The target is a TusA family sulfurtransferase from Tistrella. Its binding site is a largely helical surface, with an adjoining loop, where exposed hydrophobic side chains are bordered by charged ones.

Target sequence: MKPSADRFLDVTHDVCPMTFVKTKLMIGKMSGGQIGEVRLKAGEPLENVPRSVVELGHQIVDLSAETDTPDVWRLTFRIAGG

Starting minibinder, 75 residues: EKKKKKNKKEDENAKKFREFKKQFIKFVKEYLKEKGGDRTDEVEKIIKEIWKEMKGQDPWAVAQKFAEIIEKILR

Predicted starting complex, target first:
């Protein structure tokens, strides 16, 4: 069950840690309960961006590879509210 | 008595940080121009200061500091 994203960010063309920087900035513009989605590549981004989102206090809702481009993943997370 | 010793591993980490710094500066400059600001030189100075202070440290610690500072500037 995957909710619709309130904000979307594509970092497949960015190197780490720029991928994290862009993700954190998007999160900073969001309110609790909102859904963010990040399109990222396998490798360092896939390891580090979801971990960083959890360390920032937010909830991973889904993390799955794209069907047609399995080297690319979609991370869906919910902003902690409160 | 040359004290400049370079290890290839340390140079590879520095190269990764230079690429990150370039992408970060470009990103911020584009954002500031879109918002109608003309503070790209100011942001570049901030990034260079942080780079000098954190050179050789964990890349992800540097990224966290950059993100915190830029959130205040890009607000």
């Amino acid at each position: 069950m995957k909710p619709s994203a309130d904000r979307f960010l594509d970092v497949t063309h960015d190197v780490c840690p720029m991928t994290f920087v862009k993700t954190k900035l998007m999160i900073g513009k969001m309110s609790g309960g909102q859904i963010g989605e990040v399109r990222l590549k396998a490798g360092e981004p896939l390891e580090n961006v979801p971990r960083s989102v959890v360390e920032l206090g937010h909830q991973i809702v889904d993390l799955s590879a794209e069907t047609d481009t399995p080297d690319v993943w979609r991370l869906t997370f919910r902003i902690a509210g409160g | 008595e040359k004290k400049k010793k370079k290890n290839k591993k340390e140079d590879e980490n520095a190269k990764k940080f230079r690429e990150f710094k370039k992408q970060f500066i470009k990103f911020v400059k584009e954002y500031l121009k879109e918002k109608g600001g003309d503070r790209t030189d100011e942001v570049e100075k901030i990034i260079k200061e942080i780079w000098k202070e954190m050179k050789g440290q964990d890349p992800w610690a540097v990224a966290q500091k950059f993100a915190e500072i830029i959130e205040k500037i890009l607000r």

Initially, binder helix 1 places Phe20, Gln23, Phe24 and Phe27 around target Met18. On binder helix 3, Trp60 covers target Cys16, Pro17, Phe20 and Asn48, while Ile70 meets target Leu25. All structures and binding outcomes described here come from computational prediction rather than measurement.

## Design 1

Introducing Glu1Ser, Lys16Arg, Phe24Ile and Ala67Val into the starting binder is predicted to stabilize the complex. On helix 1, Arg16 forms a salt bridge with target Glu44, which lysine only grazes, and Ile24 retains the contacts with target Met18 and Val21. On helix 3, the larger Val67 reaches target Val21 as well as Lys24. Binder position 1 stays off the interface, and Glu71 loses its salt bridge to target Lys24. The new charge pair and added packing plausibly outweigh that loss. All four substitutions enter the running best.

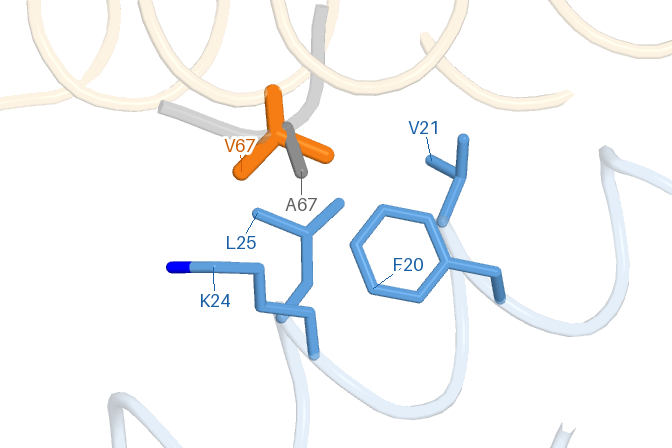
Ala67Val near target Phe20, Val21, Lys24 and Leu25, with the old side chain gray, the new one orange and target residues blue. In every panel, a dashed line is a polar contact in that particular model; some don't hold up in repeat predictions, and the text doesn't count them.

## Design 2

Ala63Glu, Ile70Val and Glu71Met, all on helix 3, are together predicted to be severely damaging. In the running best, Ala63 lies against target Pro17 and Phe20, while Ile70 and Glu71 contact target Leu25. The variant cannot be placed reliably, so its contacts are unknown. Forcing a charged glutamate into alanine's small hydrophobic space is a likely cause, and the shorter valine may add to it.

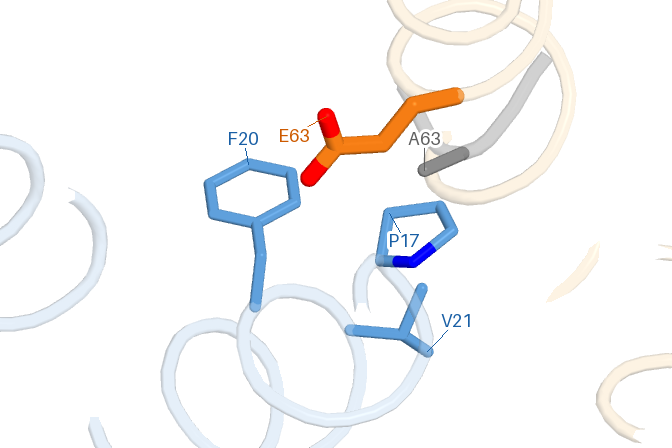
Ala63Glu, overlaid on the earlier pose, beside target Pro17, Phe20 and Val21.

## Design 3

With Phe20Val, Phe27Asp, Pro59Tyr and Ile70Asn, the modelled interaction gets much weaker, and no dependable arrangement emerges. In the running best, binder Phe20 covers target Pro17, Met18 and Val21, and Phe27 covers target Met18, Lys22 and Leu25. Binder Pro59 and Ile70 meet target Pro17 and Leu25, respectively. Aspartate and asparagine favor water and probably make poor partners for the nonpolar patch around that leucine.

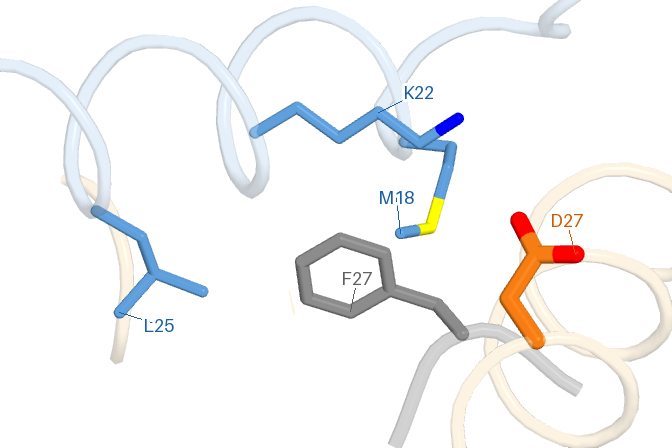
Phe27Asp, superimposed on the earlier pose, with target Met18, Lys22 and Leu25.

## Design 4

The combination of Gln23Asn, Gly37Pro, Asp38Glu and Trp60Met is predicted to destabilize the complex. Asn23, one carbon shorter than glutamine, still touches target Met18 but loses target Asp14 and the hydrogen bond to the Val15 backbone. Binder Glu19 also leaves that valine. Met60 keeps tryptophan's partners, target Pro17, Phe20 and Asn48, though it offers less surface. Binder loop positions 37 and 38 make no lasting contact, so the two smaller interface residues are the likelier causes.

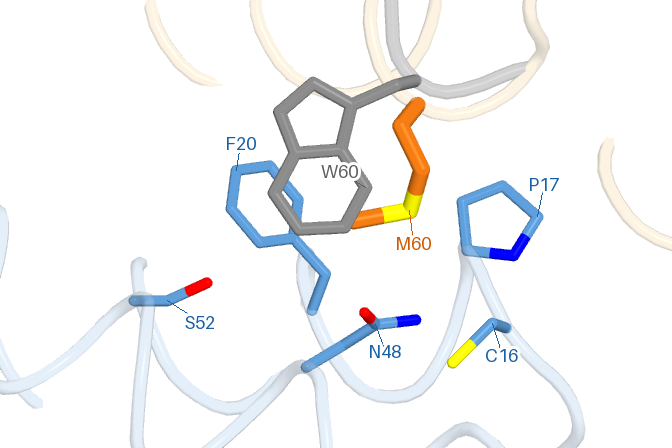
Trp60Met among target Cys16, Pro17, Phe20 and Asn48.

## Design 5

Phe20Ile, Trp60Phe, Gln64Glu and Val67Ala are predicted to destabilize the complex greatly, leaving the binder's placement uncertain. Three of these shrink hydrophobic side chains: binder Phe20 and Trp60 both rest on target Pro17, and Val67 on target Val21 and Lys24. The fourth adds a charge where Gln64 meets target Phe20. The cumulative loss of nonpolar packing may explain the result.

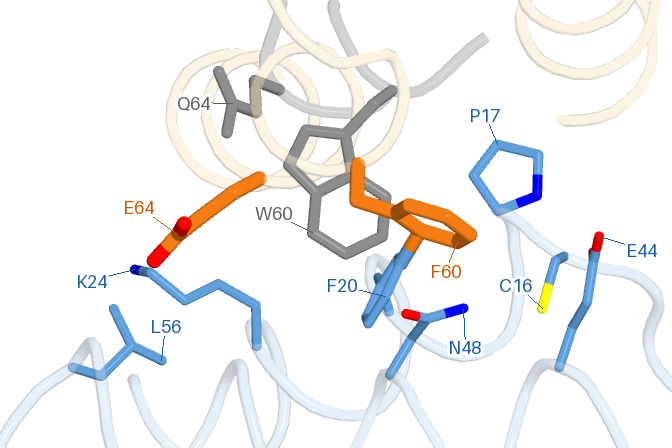
Trp60Phe and Gln64Glu with target residues including Pro17, Phe20 and Asn48.

## Design 6

The pair Lys5Leu and Gly56Lys is predicted to be advantageous. Neither position, on helices 1 and 2 respectively, holds a contact with the target before or after, so direct interactions do not explain the gain. Elsewhere, binder Phe66 picks up target Val21, and Glu71 regains its salt bridge with target Lys24, suggesting a subtle repositioning. Both substitutions are carried forward.

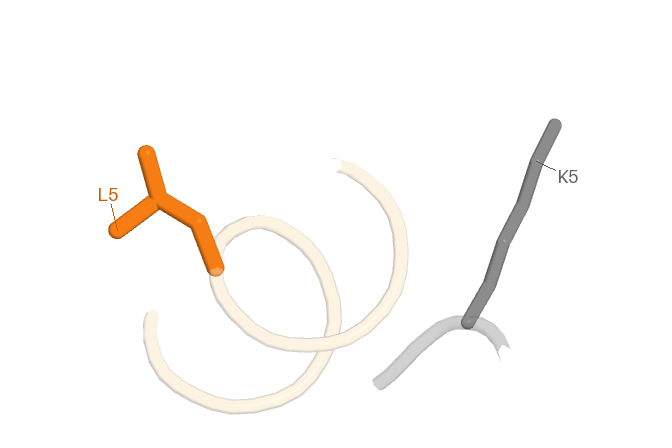
Lys5Leu, with the old binder overlaid on the new pose and no target residue near enough to draw.

## Design 7

After Gln23Ser, Trp60Leu and Gln64Lys, the modelled interaction gets far weaker, with no trustworthy binding geometry. In the running best, Gln23 hydrogen bonds to the backbone of target His13 and Val15, a distance serine probably cannot span. Binder Trp60 and Gln64 both lie on target Phe20, whose ring may be poorly covered by a smaller leucine and a charged lysine.

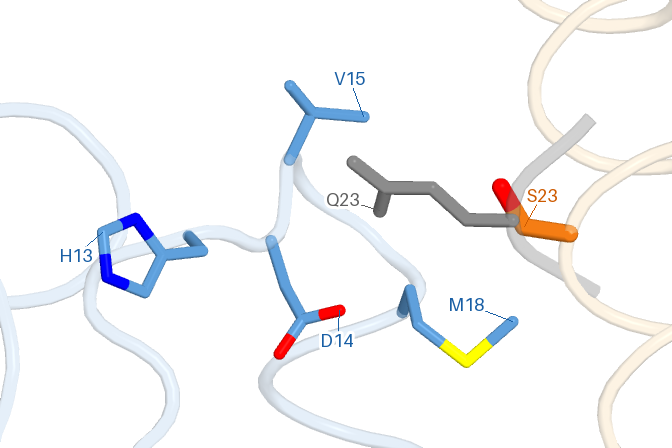
Gln23Ser beside target His13, Asp14, Val15 and Met18.

## Design 8

Together, Phe20Met, Pro59His, Phe66Leu and Glu71Ile are predicted to be highly damaging. The substitutions remove aromatic rings from against target Pro17, Met18 and Val21, put a polar histidine at another contact with that proline, and eliminate the charge paired with target Lys24. Any of these could contribute, and the new complex is too uncertain to distinguish among them.

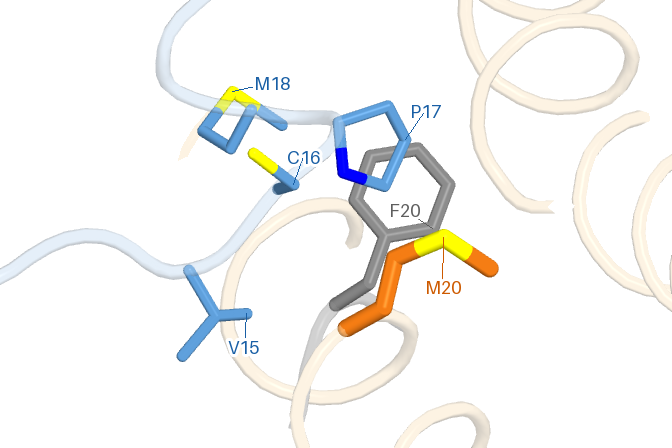
Phe20Met near target Val15, Cys16, Pro17 and Met18.

## Design 9

Glu19Arg, Phe20Met, Ala63Ser and Gln64Glu make the modelled interaction much weaker, and the binder finds no reliable position. On helix 1, they reverse the charge beside target Val15 and remove the ring covering target Pro17 and Met18. On helix 3, they add a hydroxyl and a carboxylate at positions facing target Phe20, where shedding water from polar groups is probably costly.

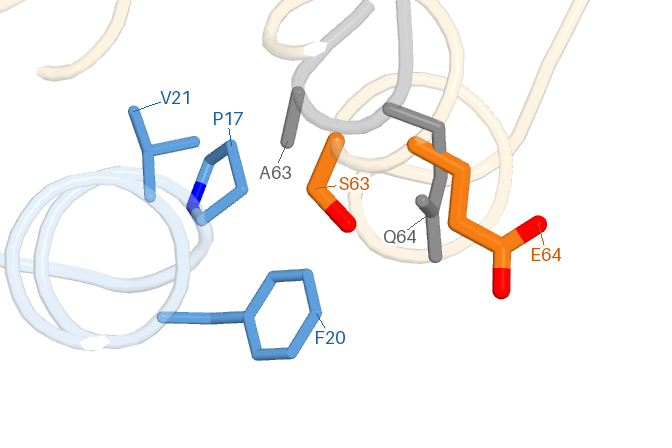
Ala63Ser and Gln64Glu with target Pro17, Phe20 and Val21.

## Design 10

The helix 1 substitutions Arg16Met, Glu19Asn and Gln23Ile are predicted to destabilize the complex sharply. New contacts cannot be assigned, but methionine cannot reproduce the salt bridge to target Glu44, nor isoleucine the side-chain hydrogen bonds to the target loop. Asn19 also shortens a residue that touches target Val15. The result suggests that this polar edge matters alongside the hydrophobic center.

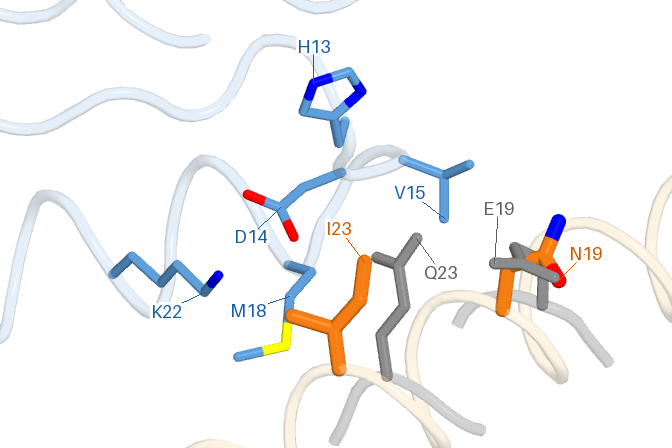
Gln23Ile and Glu19Asn, overlaid on the earlier pose, near target His13, Asp14, Val15 and Met18.

## Design 11

Combining Glu19Asp, Ile24Lys and Tyr31Met on helix 1 is predicted to be very damaging. The contacts change too little to explain it: Asp19 still meets target Val15, Lys24 still meets target Met18, and position 31 loses only a glancing touch on target Lys29. Binder Trp60 even gains target Cys16. One possibility is that the new lysine's charge is partly buried beside the target methionine.

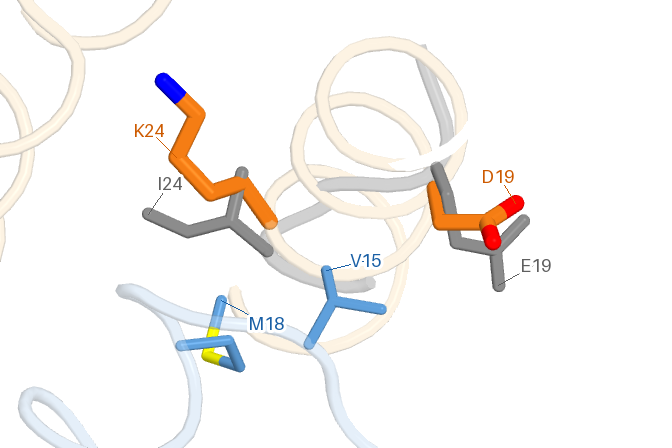
Ile24Lys and Glu19Asp beside target Val15 and Met18.

## Design 12

With Arg16Met, Phe20Ser, Gln23Thr and Val67Met, the complex is predicted to be strongly destabilized, and its geometry is unresolved. The binder gives up the charge paired with target Glu44, the ring on target Pro17 and Met18, and glutamine's reach toward the target loop. Methionine may also fit poorly where Val67 sits against target Val21, Lys24 and Leu25, though its effect cannot be separated.

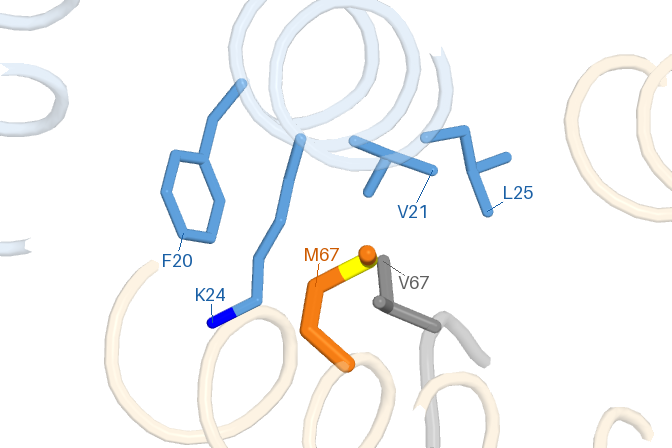
Val67Met with target Phe20, Val21, Lys24 and Leu25.

## Design 13

Ile24Leu, Tyr31Ala, Ala63Gly and Val67Ile leave the modelled interaction far weaker. Lacking alanine's methyl group, Gly63 only brushes target Pro17, Phe20 and Val21, and binder Trp60 loses that proline. Ile67 trades target Leu25 for Phe20, Leu24 stays on target Met18, and position 31 no longer grazes target Lys29. Looser packing around target Pro17 is a plausible explanation.

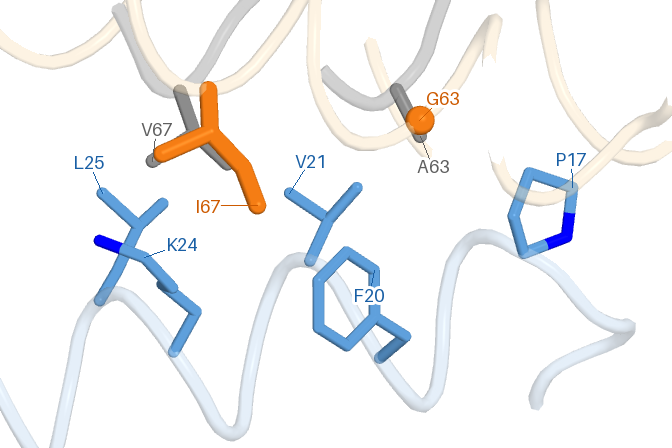
Val67Ile and Ala63Gly opposite target Pro17, Phe20, Val21, Lys24 and Leu25.

## Design 14

Lys29Pro, Gly37Pro and Pro59Leu make the modelled interaction stronger. Only position 59, on helix 3, touches the target, with leucine taking over the contact to target Pro17. Binder Phe20 gains target Val21, and Trp60 gains target Cys16. Meanwhile, Glu19 leaves target Val15, and Gln23 loses target Asp14 and its hydrogen bonding to that loop. Better central packing may offset these losses, but the prolines could also act through the binder's shape. All three substitutions join the running best.

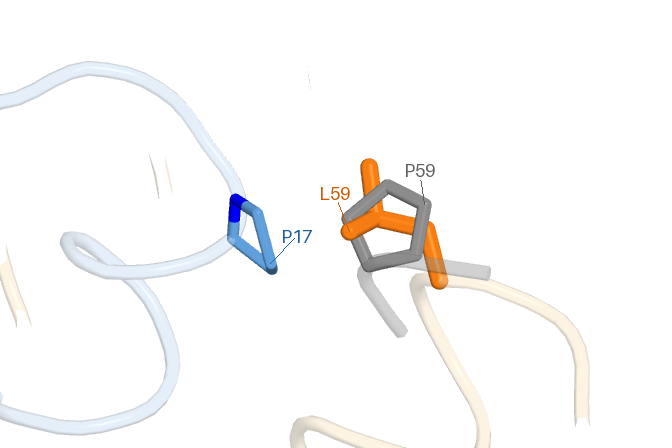
Pro59Leu beside target Pro17.

## Design 15

The set Gln23Asn, Phe66Asn and Ile73Val is predicted to be severely damaging and yields no credible bound arrangement. In the running best, Gln23 contacts target Met18, Phe66 contacts target Val21, and Ile73 has no persistent target partner. Replacing the helix 3 phenylalanine with a small polar residue probably costs hydrophobic packing and might also disturb the binder's fold.

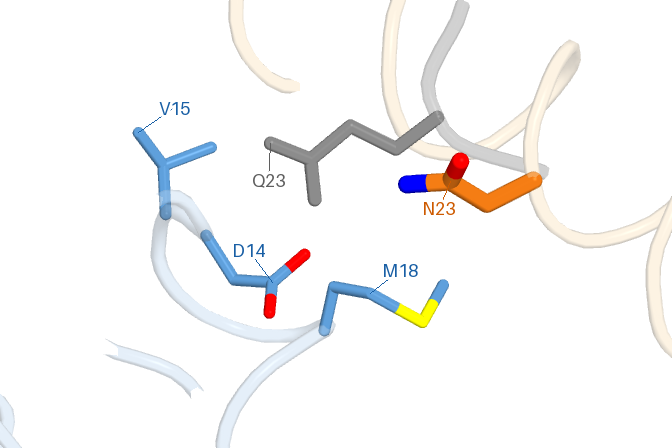
Gln23Asn near target Asp14, Val15 and Met18.

## Design 16

With Gln23Asn, Lys35Tyr and Trp60Met, the modelled interaction gets weaker. Tyr35 replaces a like-charge approach to target Lys29 with packing, while Asn23 keeps target Met18 and binder Ile24 gains it. However, Met60 holds only target Pro17 and Phe20, losing Cys16 and Asn48, and binder Val67 loses target Leu25. Design 4 shares Gln23Asn and Trp60Met and also declines, which casts suspicion on the pair without isolating either.

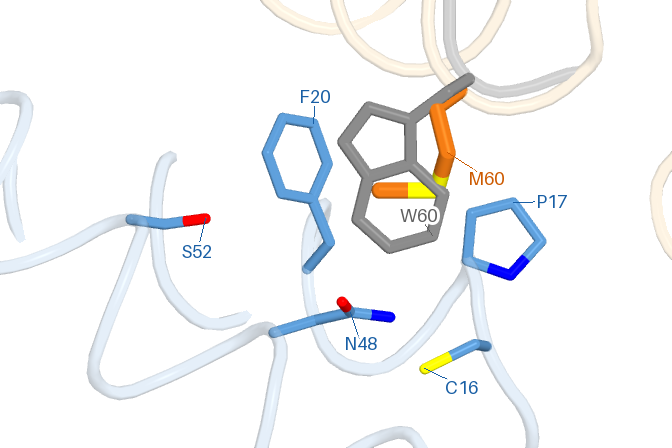
Trp60Met with target Cys16, Pro17, Phe20, Asn48 and Ser52.

## The final binder and the target's preferences

Design 14 is the best overall, with a predicted interaction far stronger than the starting binder's and a confidently modelled interface. It carries Glu1Ser, Lys5Leu, Lys16Arg, Phe24Ile, Lys29Pro, Gly37Pro, Gly56Lys, Pro59Leu and Ala67Val.

Final sequence: SKKKLKNKKEDENAKRFREFKKQIIKFVPEYLKEKGPDRTDEVEKIIKEIWKEMKKQDLWAVAQKFVEIIEKILR

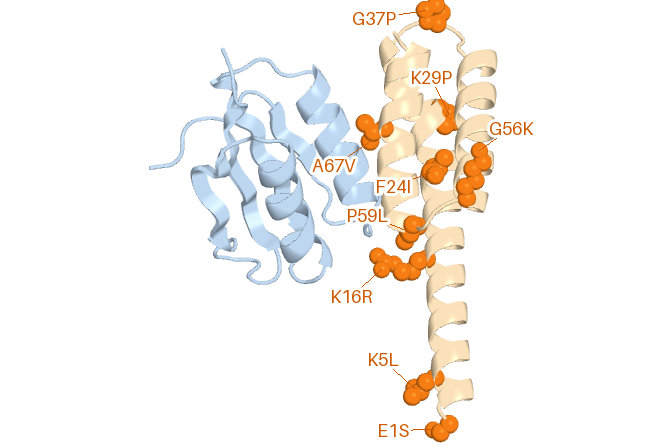
The final complex, with the target pale blue, the binder pale orange and side chains that differ from the start as orange spheres.

The predictions favor two helices that closely cover target Pro17, Met18, Phe20, Val21 and Leu25. Because the substitutions always come in groups, preferences at single positions remain inferences. Large aromatic residues suit binder positions 20, 27, 60 and 66. On binder helix 3, a small alanine suits position 63 and an uncharged glutamine position 64, with aliphatic Leu59, Val67 and Ile70 completing the surface. At the edge, the predictions favor binder Arg16 opposite target Glu44, and Gln23 beside target Met18.

They disfavor combinations that shrink the binder's aromatic residues at these positions, shorten Gln23, or bring charged or small polar side chains onto the hydrophobic patch, particularly at binder positions 20, 24, 27, 63, 66 and 70.